# Design review: a minibinder for an archaeal tail protein

The target is a tail protein from an archaeon, and the sequence shown may be one domain of it.

Target sequence: MAAQLTFETTYQKQPSGTKGINDWMELNCSPATEVFRVTSDADGDFFYCNKISRAKAVMVQNHGATFATGVSRDTPKITIRNGTTTMNAKITIGHTATAECFSVIVIGEL

Starting binder, 68 residues: GRLRLVYAPSEEEMEKTLSPEQRRLLRRALETMRELNRFYPDLPDFPFFPFSDDDDDAQPFYFYFEDN

Folding the sequences together gives this model.
């Protein structure tokens, strides 16, 4: 039976070495789900999830230079470091181009 | 572990290559993406969004599981 998704949109930027989190959304479902749209200007830029301490899966799409019209076929390299009671899961994005836009869906546990 | 998906997989492909838990997680992500089209219309629909005749317009998805 599919769970009913409830969207609670909270706009927040993450201050942790990424160029910027352009948008963030939390879905009220099980397992917990967060969506990030980020612009990264360096290989290995990262962000922390806002709620998820253990990321079970990450889906990512590389849009290239812009979210709307970018076309990139570079495979991003996703590294997950799960958090502790004081830190949430850390998502690190490897990429080769100078500036890339990503849509990221993180699924996991609080 | 980690699975790289160039295209949204068919139900048959998912059954051949993914565990039941992996299928559940992937389906959750795809359902999430479909719901998000209301907020981000530039996101492709799960598996019904046609890719153009031009391969350069394809925007692949990469799906990574926790346990590699």
């Amino acid at each position: 039976m599919a769970a009913q998704l409830t969207f609670e949109t909270t706009y927040q930027k993450q201050p942790s070495g990424t160029k910027g989190i352009n948008d963030w959304m939390e879905l009220n479902c099980s397992p917990a789900t967060e969506v990030f749209r980020v612009t990264s200007d360096a290989d290995g830029d990262f962000f922390y999830c806002n709620k998820i301490s253990r990321a079970k899966a990450v889906m990512v799409q590389n849009h290239g230079a812009t979210f709307a019209t970018g076309v990139s076929r570079d495979t991003p390299k996703i590294t997950i470091r799960n958090g502790t009671t004081t830190m949430n899961a850390k998502i690190t994005i490897g990429h080769t181009a100078t500036a890339e836009c990503f849509s990221v869906i993180v699924i996991g546990e609080l | 572990g980690r699975l790289r998906l160039v295209y949204a997989p068919s139900e048959e492909e998912m059954e051949k290559t993914l565990s039941p838990e992996q299928r559940r997680l992937l389906r959750r992500a795809l359902e999430t993406m479909r719901e998000l089209n209301r907020f981000y219309p530039d996101l492709p629909d799960f598996p019904f969004f046609p890719f153009s005749d031009d391969d350069d317009d394809a925007q692949p998805f990469y799906f990574y599981f926790e346990d590699n």

The structures described here and the verdicts on binding are all computed, the verdicts being derived from the predicted complexes; nothing was measured.

## The loops at positions 7 and 46

The first mutant carried two loop edits, Y7E and F46A. The result was a predicted gain, so both edits were carried forward into the best design so far. Neither original side chain had held a steady contact with the target. Glu7 still had none, and Ala46 only grazed the target's Arg37. Nearby, the binder's Leu36 moved from the target's Met25 to its Trp24, which Tyr40 also reached. The contacts explain little of this; one inference is that swapping two idle aromatics for a charged and a small residue left less greasy surface exposed. Every later mutant was likewise built on the best design so far and judged against it.

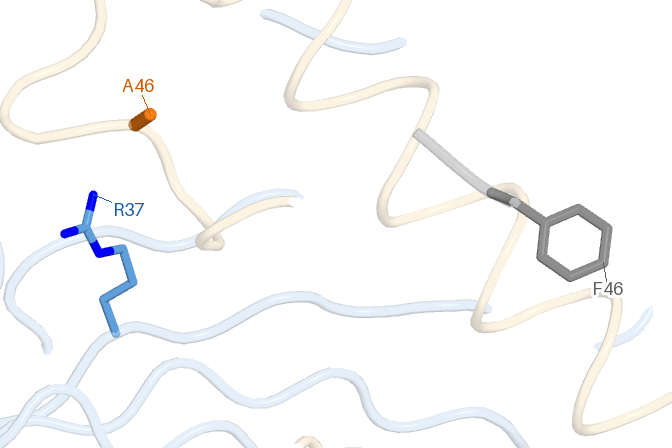
Close-up of F46A with the target's Arg37, showing the old side chain in gray, the new one in orange and the target in blue. These views use one predicted model apiece and draw its polar contacts as dashes; the text counts only contacts that most of the models share.

## Helix 2 and the pairing strand

The next mutant combined L25G and R28S in helix 2 with Y62I in strand 2. Predicted affinity was far lower, and the edits were dropped. Before, Leu25 lay against the target's Lys56, Ala57 and Ile107, and Arg28 against its Pro31 and Ile107. Tyr62 paired backbone to backbone with the target's Val60, while its side chain hydrogen-bonded to Thr75 and rested on Thr75 and Pro76. Afterwards the model could not place the binder reliably, so no new contacts can be read. Glycine and serine give up most of the side chain, and isoleucine lacks tyrosine's hydroxyl, which probably hurt together; the blame can't be divided.

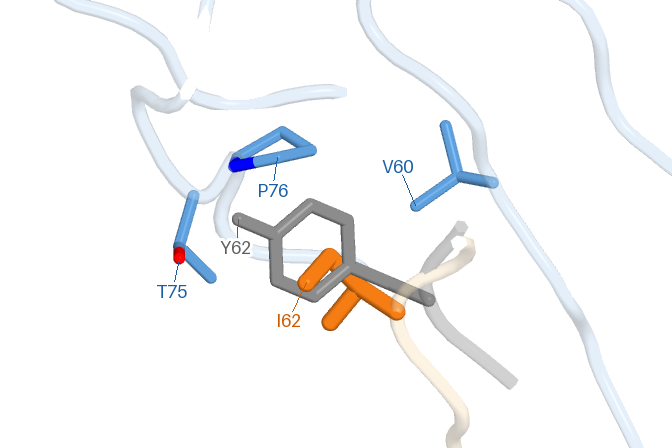
Close-up of Y62I with the target's Val60, Thr75 and Pro76.

E21Q and E35K in helix 2 were then tried with D45G in the long loop. Predicted affinity was essentially unchanged, and the best design so far stayed as it was. Glu21 had formed a salt bridge with the target's Lys56, which Gln21 only brushed. Lys35, by contrast, gained a salt bridge with the target's Glu26 and lay along Trp24, where Glu35 had made only slight contact. At position 45, a backbone hydrogen bond to the target's Arg37 gave way to one with Phe67. A plausible reading is that one charge pair was traded for another.

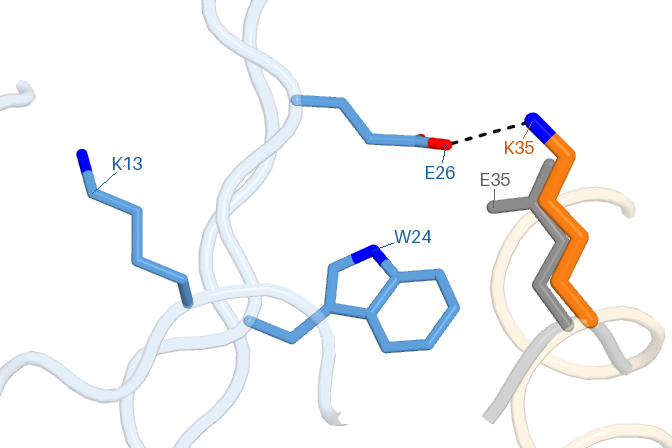
Close-up of E35K with the target's Lys13, Trp24 and Glu26.

F49D, in the long loop, came together with F63L, in strand 2. This was a predicted loss, and neither edit was kept. Phe49 had packed against the target's Gln61, His63 and Ala68 and made a backbone hydrogen bond to Gln61; Asp49 held nothing steadily. Leu63 kept the target's Met59 but lost Ala57 and Val58, which Phe63 had also covered. A small, charged aspartate likely cannot replace phenylalanine's packing, though the pairing leaves each edit's share open.

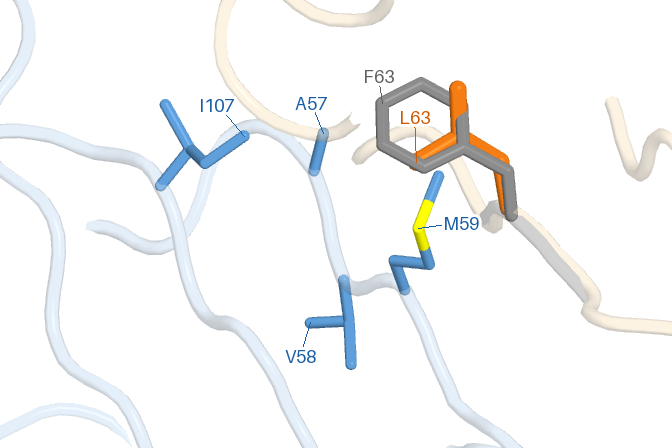
Close-up of F63L with the target's Ala57, Val58, Met59 and Ile107.

Another mutant brought in T32N on helix 2 and F61Q and F63S on strand 2. It fared far worse in prediction, and the edits were set aside. Thr32 had sat against the target's Trp24, Thr33 and Ile105, Phe61 against Met59 and Gln61, and Phe63 against Ala57, Val58 and Met59. With all three changed, the binder had no dependable placement. Putting polar side chains where two aromatics had covered the target probably removed much of the greasy contact, but the mutant does not show which edit mattered most.

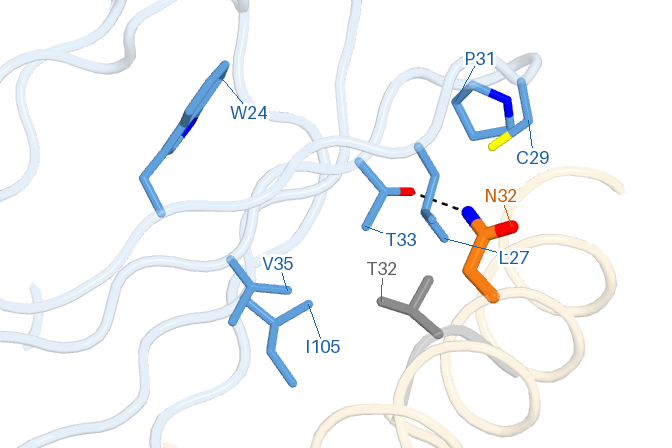
Close-up of T32N with the target's Trp24, Leu27, Cys29, Pro31, Thr33, Val35 and Ile105.

## Helix 2 and the C-terminal end

L26A and F39R both changed helix 2. Predicted affinity was lower, so the best design so far did not change. Leu26 had touched the target's Met59 only lightly, and Ala26 lost even that; position 39 had no steady target contact as either phenylalanine or arginine. Elsewhere, binder Phe63 let go of the target's Ala57 and Glu66 lost its hydrogen bond to Asn82, while Leu3 and Leu5 picked up contacts with Ile78, Ile80 and Thr75. These mixed shifts do not clearly account for the loss.

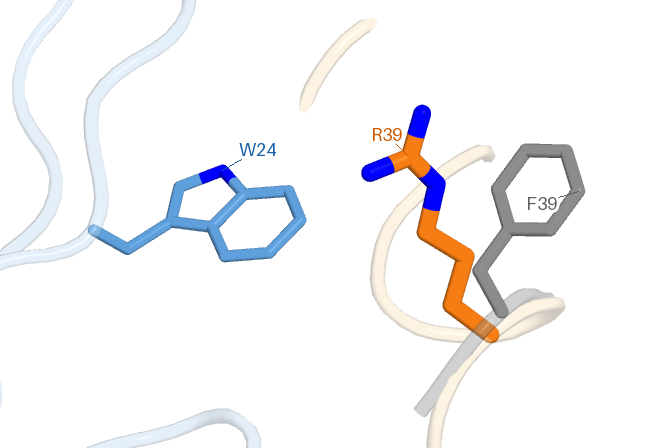
Close-up of F39R with the target's Trp24.

Next came T32I in helix 2, D45G in the long loop and E66N near the C-terminus. The prediction was about level with the best design so far, which was retained. Ile32 kept the target's Thr33 and Ile105 and exchanged Trp24 for Leu27. Gly45 lost the backbone hydrogen bond to Arg37. Glu66 had formed salt bridges with the target's Arg54 and Lys56; Asn66 gave those up but kept the backbone pairing with Lys56 and the hydrogen bond to Asn82, and its side chain added one to the backbone of Ala55. Asparagine's polarity may have offset part of the lost charge pairing.

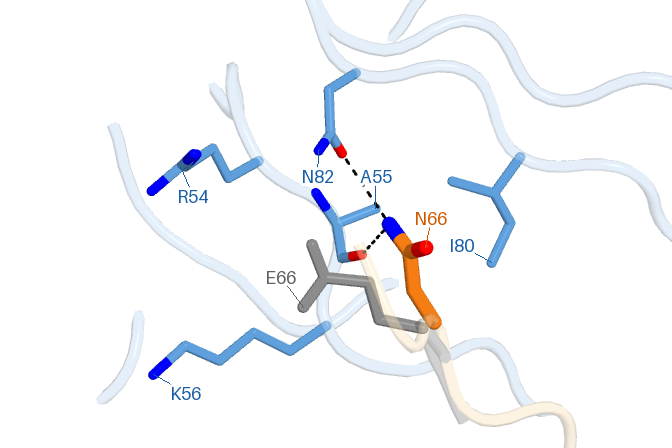
Close-up of E66N with the target's Arg54, Ala55, Lys56, Ile80 and Asn82.

## Around the edges: loops, helix and tail

E7Y and A46F restored the starting residues in two loops, and L26A joined them in helix 2. This combination brought a predicted loss and was not adopted. Tyr7, Ala26 and Phe46 all lacked steady target contacts; the slight touches of Ala46 on the target's Arg37 and Leu26 on Met59 disappeared. Binder Phe63 also lost the target's Ala57, although Phe65 gained it. Exposed aromatics with no partner may be a cost here, but the contacts do not prove it.

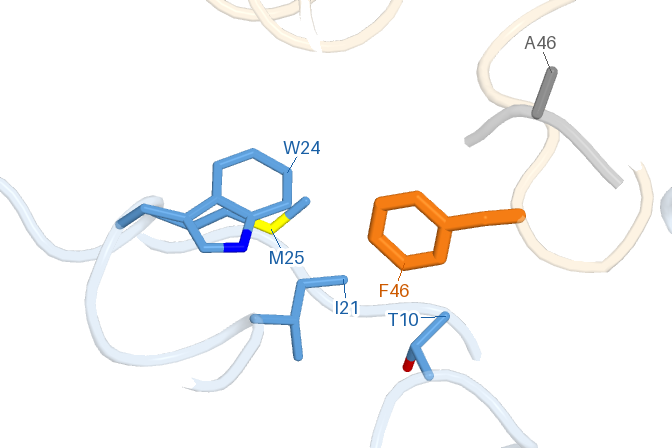
Close-up of A46F with the target's Thr10, Ile21, Trp24 and Met25.

Y40H and L43M, in the long loop, were combined with E66P near the C-terminus. Predicted affinity fell, and the earlier residues stayed. Tyr40 had rested on the target's Trp24, but His40 found no steady partner; Leu43 lost Tyr11, and Met43 merely brushed Arg37. Pro66 still lay against Lys56 and Ile80, yet the salt bridges to Arg54 and Lys56, the backbone pairing with Lys56 and the hydrogen bond to Asn82 were gone. Proline has no charge with which to replace glutamate's salt bridges, a likely part of the loss.

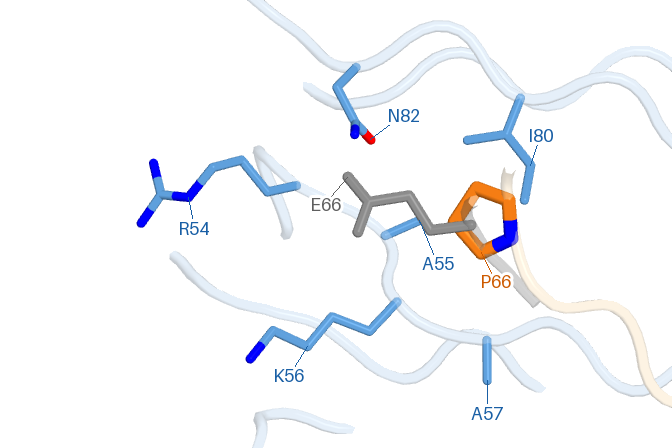
Close-up of E66P with the target's Arg54, Ala55, Lys56, Ala57, Ile80 and Asn82.

E7Y and L26A then appeared with D42G, in the long loop. The outcome was a predicted loss, and nothing was carried forward. Positions 7 and 42 had no steady target contact before or after, and Ala26 again lost the light touch on Met59. Among the indirect changes, binder Leu36 left the target's Trp24, Phe63 left Ala57 and Glu66 no longer packed against Arg54, while Leu25 reached Pro31. The contacts offer no clean cause, and L26A cannot be judged apart from its companions.

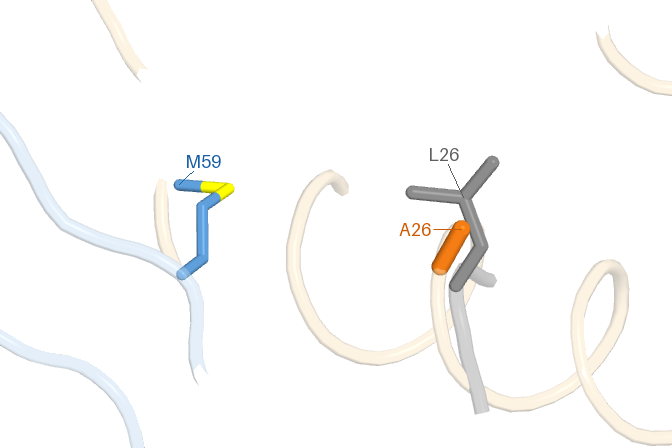
Close-up of L26A with the target's Met59.

## The face of helix 2

R24M and A29R altered helix 2, alongside D45E in the long loop. Predicted affinity was far lower, leaving the best design so far in place. Arg24 had made no steady contact, Ala29 had sat against the target's Met59, and Asp45 had made a backbone hydrogen bond to Arg37. None of the replacements came with a trustworthy placement. Arginine is much larger than alanine and charged, so crowding at position 29 is a reasonable suspicion, though not an isolated one.

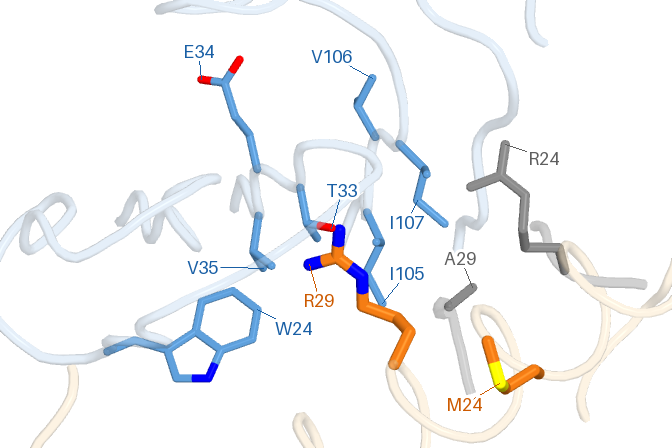
Close-up of A29R and R24M with the target's Trp24, Thr33, Glu34, Val35, Ile105, Val106 and Ile107.

The following mutant joined R2L in strand 1, A29H in helix 2 and Y64M in strand 2. It was predicted to bind far less well, and the binder shifted on the target. Leu2 lost Arg2's light touches on Thr75 and Pro76. His29 reached well beyond Met59, to Ala57, Val58, Ile105 and Ile107. Met64 kept the backbone pairing with Val58 and the contact with Ile78, but lost Val60 and Tyr64's side-chain hydrogen bond to the backbone of Pro76. The bulkier histidine may have helped displace the helix; its extra contacts did not rescue the prediction. The edits were left behind.

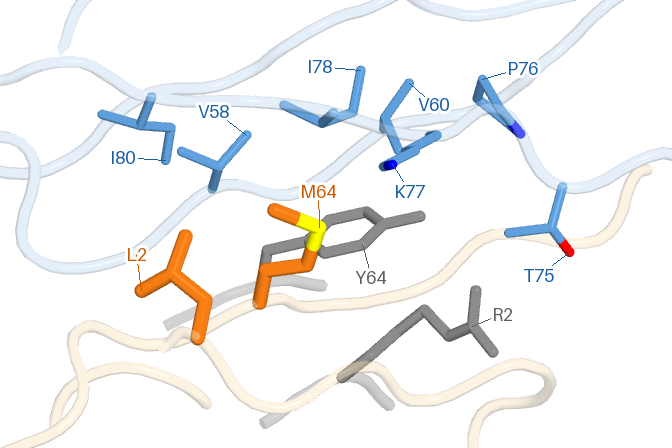
Close-up of Y64M and R2L with the target's Val58, Val60, Thr75, Pro76, Lys77, Ile78 and Ile80.

L25V and R28D changed two neighbors on helix 2. Again the predicted loss was large, and the original pair remained. Leu25 had covered the target's Lys56, Ala57 and Ile107, with Arg28 against Pro31 and Ile107. The new model gave no reliable placement for either replacement. Valine is shorter than leucine, and aspartate reverses arginine's charge as well as shortening it; either could contribute.

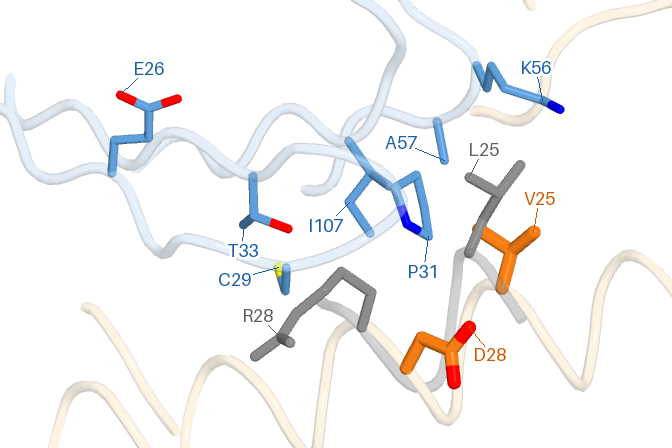
Close-up of R28D and L25V with the target's Glu26, Cys29, Pro31, Thr33, Lys56, Ala57 and Ile107.

## The approach to strand 2

F39R in helix 2, Q59V at the end of the long loop and F63L in strand 2 were tested together. This was a predicted gain, and all three entered the best design so far. Arg39, like Phe39, had no steady target contact. Gln59 had only light touches on the target's Gln61, Asn62, Val71 and Ser72, whereas Val59 packed against Gln61 and made a backbone hydrogen bond to it. Leu63 kept Met59 but not Ala57 or Val58. Arg28 also gained a hydrogen bond to Thr33, and Pro47 a contact with Tyr11. The firmer hold at position 59 may have helped, but no edit was isolated.

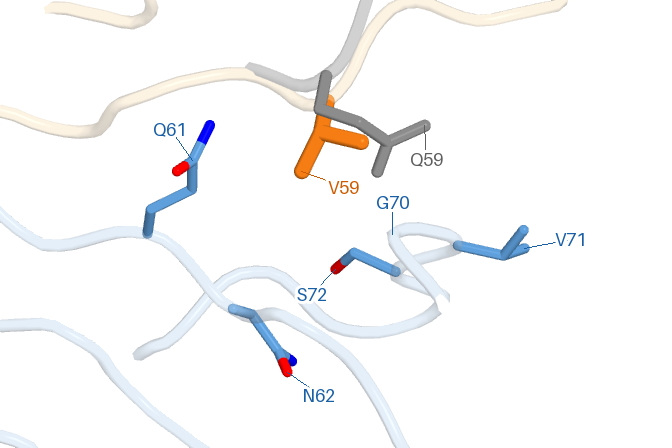
Close-up of Q59V with the target's Gln61, Asn62, Gly70, Val71 and Ser72.

## The long loop and its neighbors

L43D and F49D placed two acids in the long loop. Predicted affinity dropped sharply, so neither was kept. Asp43 formed a salt bridge with the target's Lys13, where Leu43 had held nothing steady. Asp49, however, lost Phe49's packing on Gln61, His63 and Ala68 and its backbone hydrogen bond to Gln61. Pro47 also lost Tyr11 and its backbone hydrogen bond to Ser103. The new charge pair apparently did not make up for the lost aromatic packing.

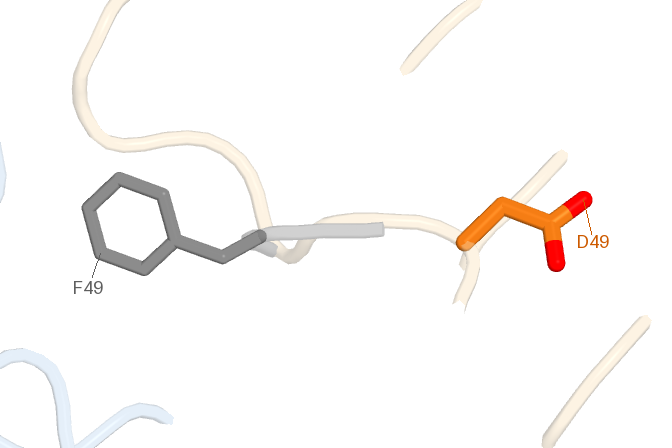
Close-up of F49D, with no target residue close enough to be drawn.

R24Y and M33V in helix 2 were combined with A46L in the long loop. The mutant was predicted to be far weaker and was not carried forward. Tyr24 settled against the target's Pro31, Val33 lightly met Met59 and Ile105, and Leu46 packed against Arg37. Yet the binder shifted: Arg28 lost Ile107, and Pro47 lost both Tyr11 and its backbone hydrogen bond to Ser103. Added bulk at positions 24 and 46 may have favored the shift, but the combination hides the cause.

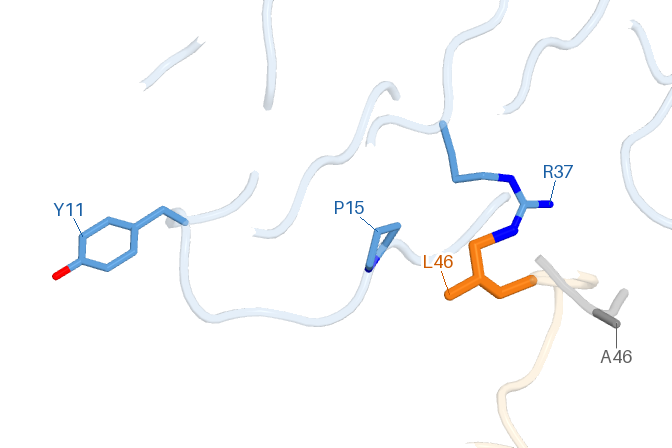
Close-up of A46L with the target's Tyr11, Pro15 and Arg37.

E11A in helix 1 was paired with E66N near the C-terminus. Predicted affinity was lower, and both glutamates stayed. Position 11 had no steady target contact in either form. Asn66 lost the salt bridge with the target's Arg54, while retaining the backbone pairing with Lys56 and the hydrogen bond to Asn82 and adding one to Ala55's backbone. Asp45 and Pro47 also lost their respective contacts with Arg37 and Tyr11. Losing glutamate's charge opposite Arg54 is a plausible cost, although the same exchange had come out level in other company.

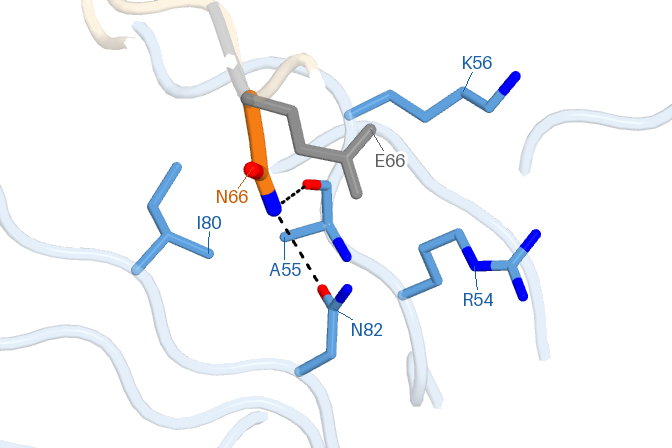
Close-up of E66N with the target's Arg54, Ala55, Lys56, Ile80 and Asn82.

P41G and F49D both fell in the long loop. They produced a large predicted loss, and the best design so far was unchanged. Position 41 had no steady contact before or after. Asp49 once more lost the target's Gln61, His63 and Ala68, while Pro47 and Phe48 lost contacts around Tyr11 and Ser103. The missing aromatic packing is the clearest likely cause, but P41G may also have contributed.

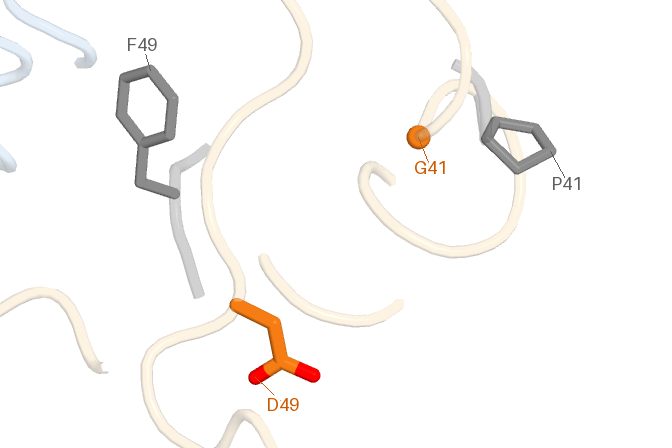
Close-up of F49D and P41G, with no target residue close enough to be drawn.

A29S in helix 2 was joined by F49N in the long loop and P60N beside strand 2. Predicted affinity was again far lower, and the binder shifted. Ser29 kept the target's Met59, and Asn60 made light touches from Val60 to Arg73. Asn49 kept none of Phe49's packing or its backbone hydrogen bond. Arg28 lost Thr33, and Pro47 lost Tyr11 and Ser103. Polar asparagine probably could not stand in for the aromatic ring at 49. None of the edits was retained.

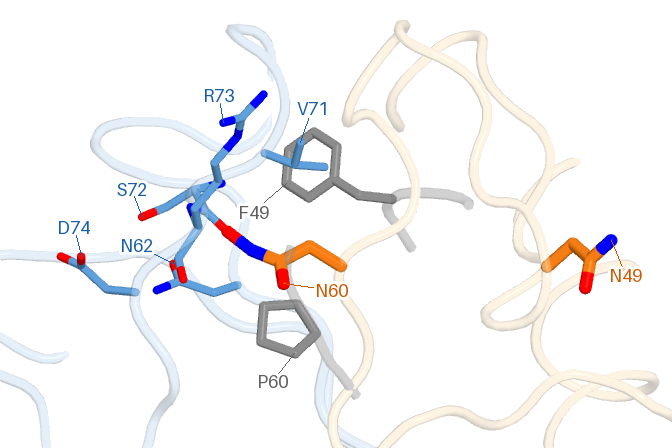
Close-up of F49N and P60N with the target's Asn62, Val71, Ser72, Arg73 and Asp74.

## What this target wants from a binder

The best design overall combines Y7E, F39R, F46A, Q59V and F63L, and its predicted affinity is far higher than the starting binder's.

Final binder: GRLRLVEAPSEEEMEKTLSPEQRRLLRRALETMRELNRRYPDLPDAPFFPFSDDDDDAVPFYLYFEDN

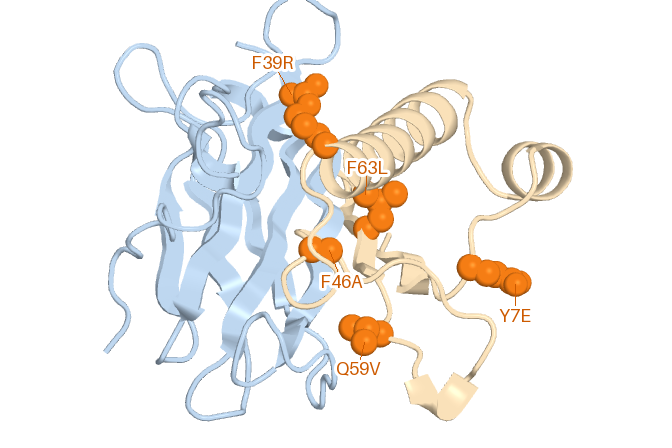
The whole final complex, with the target in pale blue, the binder in pale orange and the side chains that differ from the start as orange spheres.

The predictions favor a binder that pairs strand 2 with the target's strand around Val58 to Val60 and lays helix 2 beside it. On the strand, positions 61, 62 and 64 carry aromatics in the best design, and the mutants that replaced them fared far worse, always alongside other edits. Tyrosine suits 62 and 64, where it adds side-chain hydrogen bonds near Thr75 and Pro76. Position 63 needs a greasy side chain, and leucine can serve there.

On helix 2, the predictions favor leucine at 25, arginine at 28 and a small residue at 29, against Met59. In the long loop, Phe49 looks especially valuable: every mutant with a polar or acidic replacement lost its packing and scored lower in prediction, though never as a single edit. Valine at 59 and a small residue at 46 belong to the best design, but their separate effects are unknown. Glutamate at 66 suits Arg54 and Lys56; asparagine gave mixed results, and proline came with a loss.

What to avoid, on this evidence, is bulk or charge at 29, an acid at 28 or 49, and polar replacements in the aromatic strand. A new contact is not enough by itself: several mutants gained one while the rest of the interface slipped. Testing the edits singly would be the most useful next step, above all at 49, 59 and 63.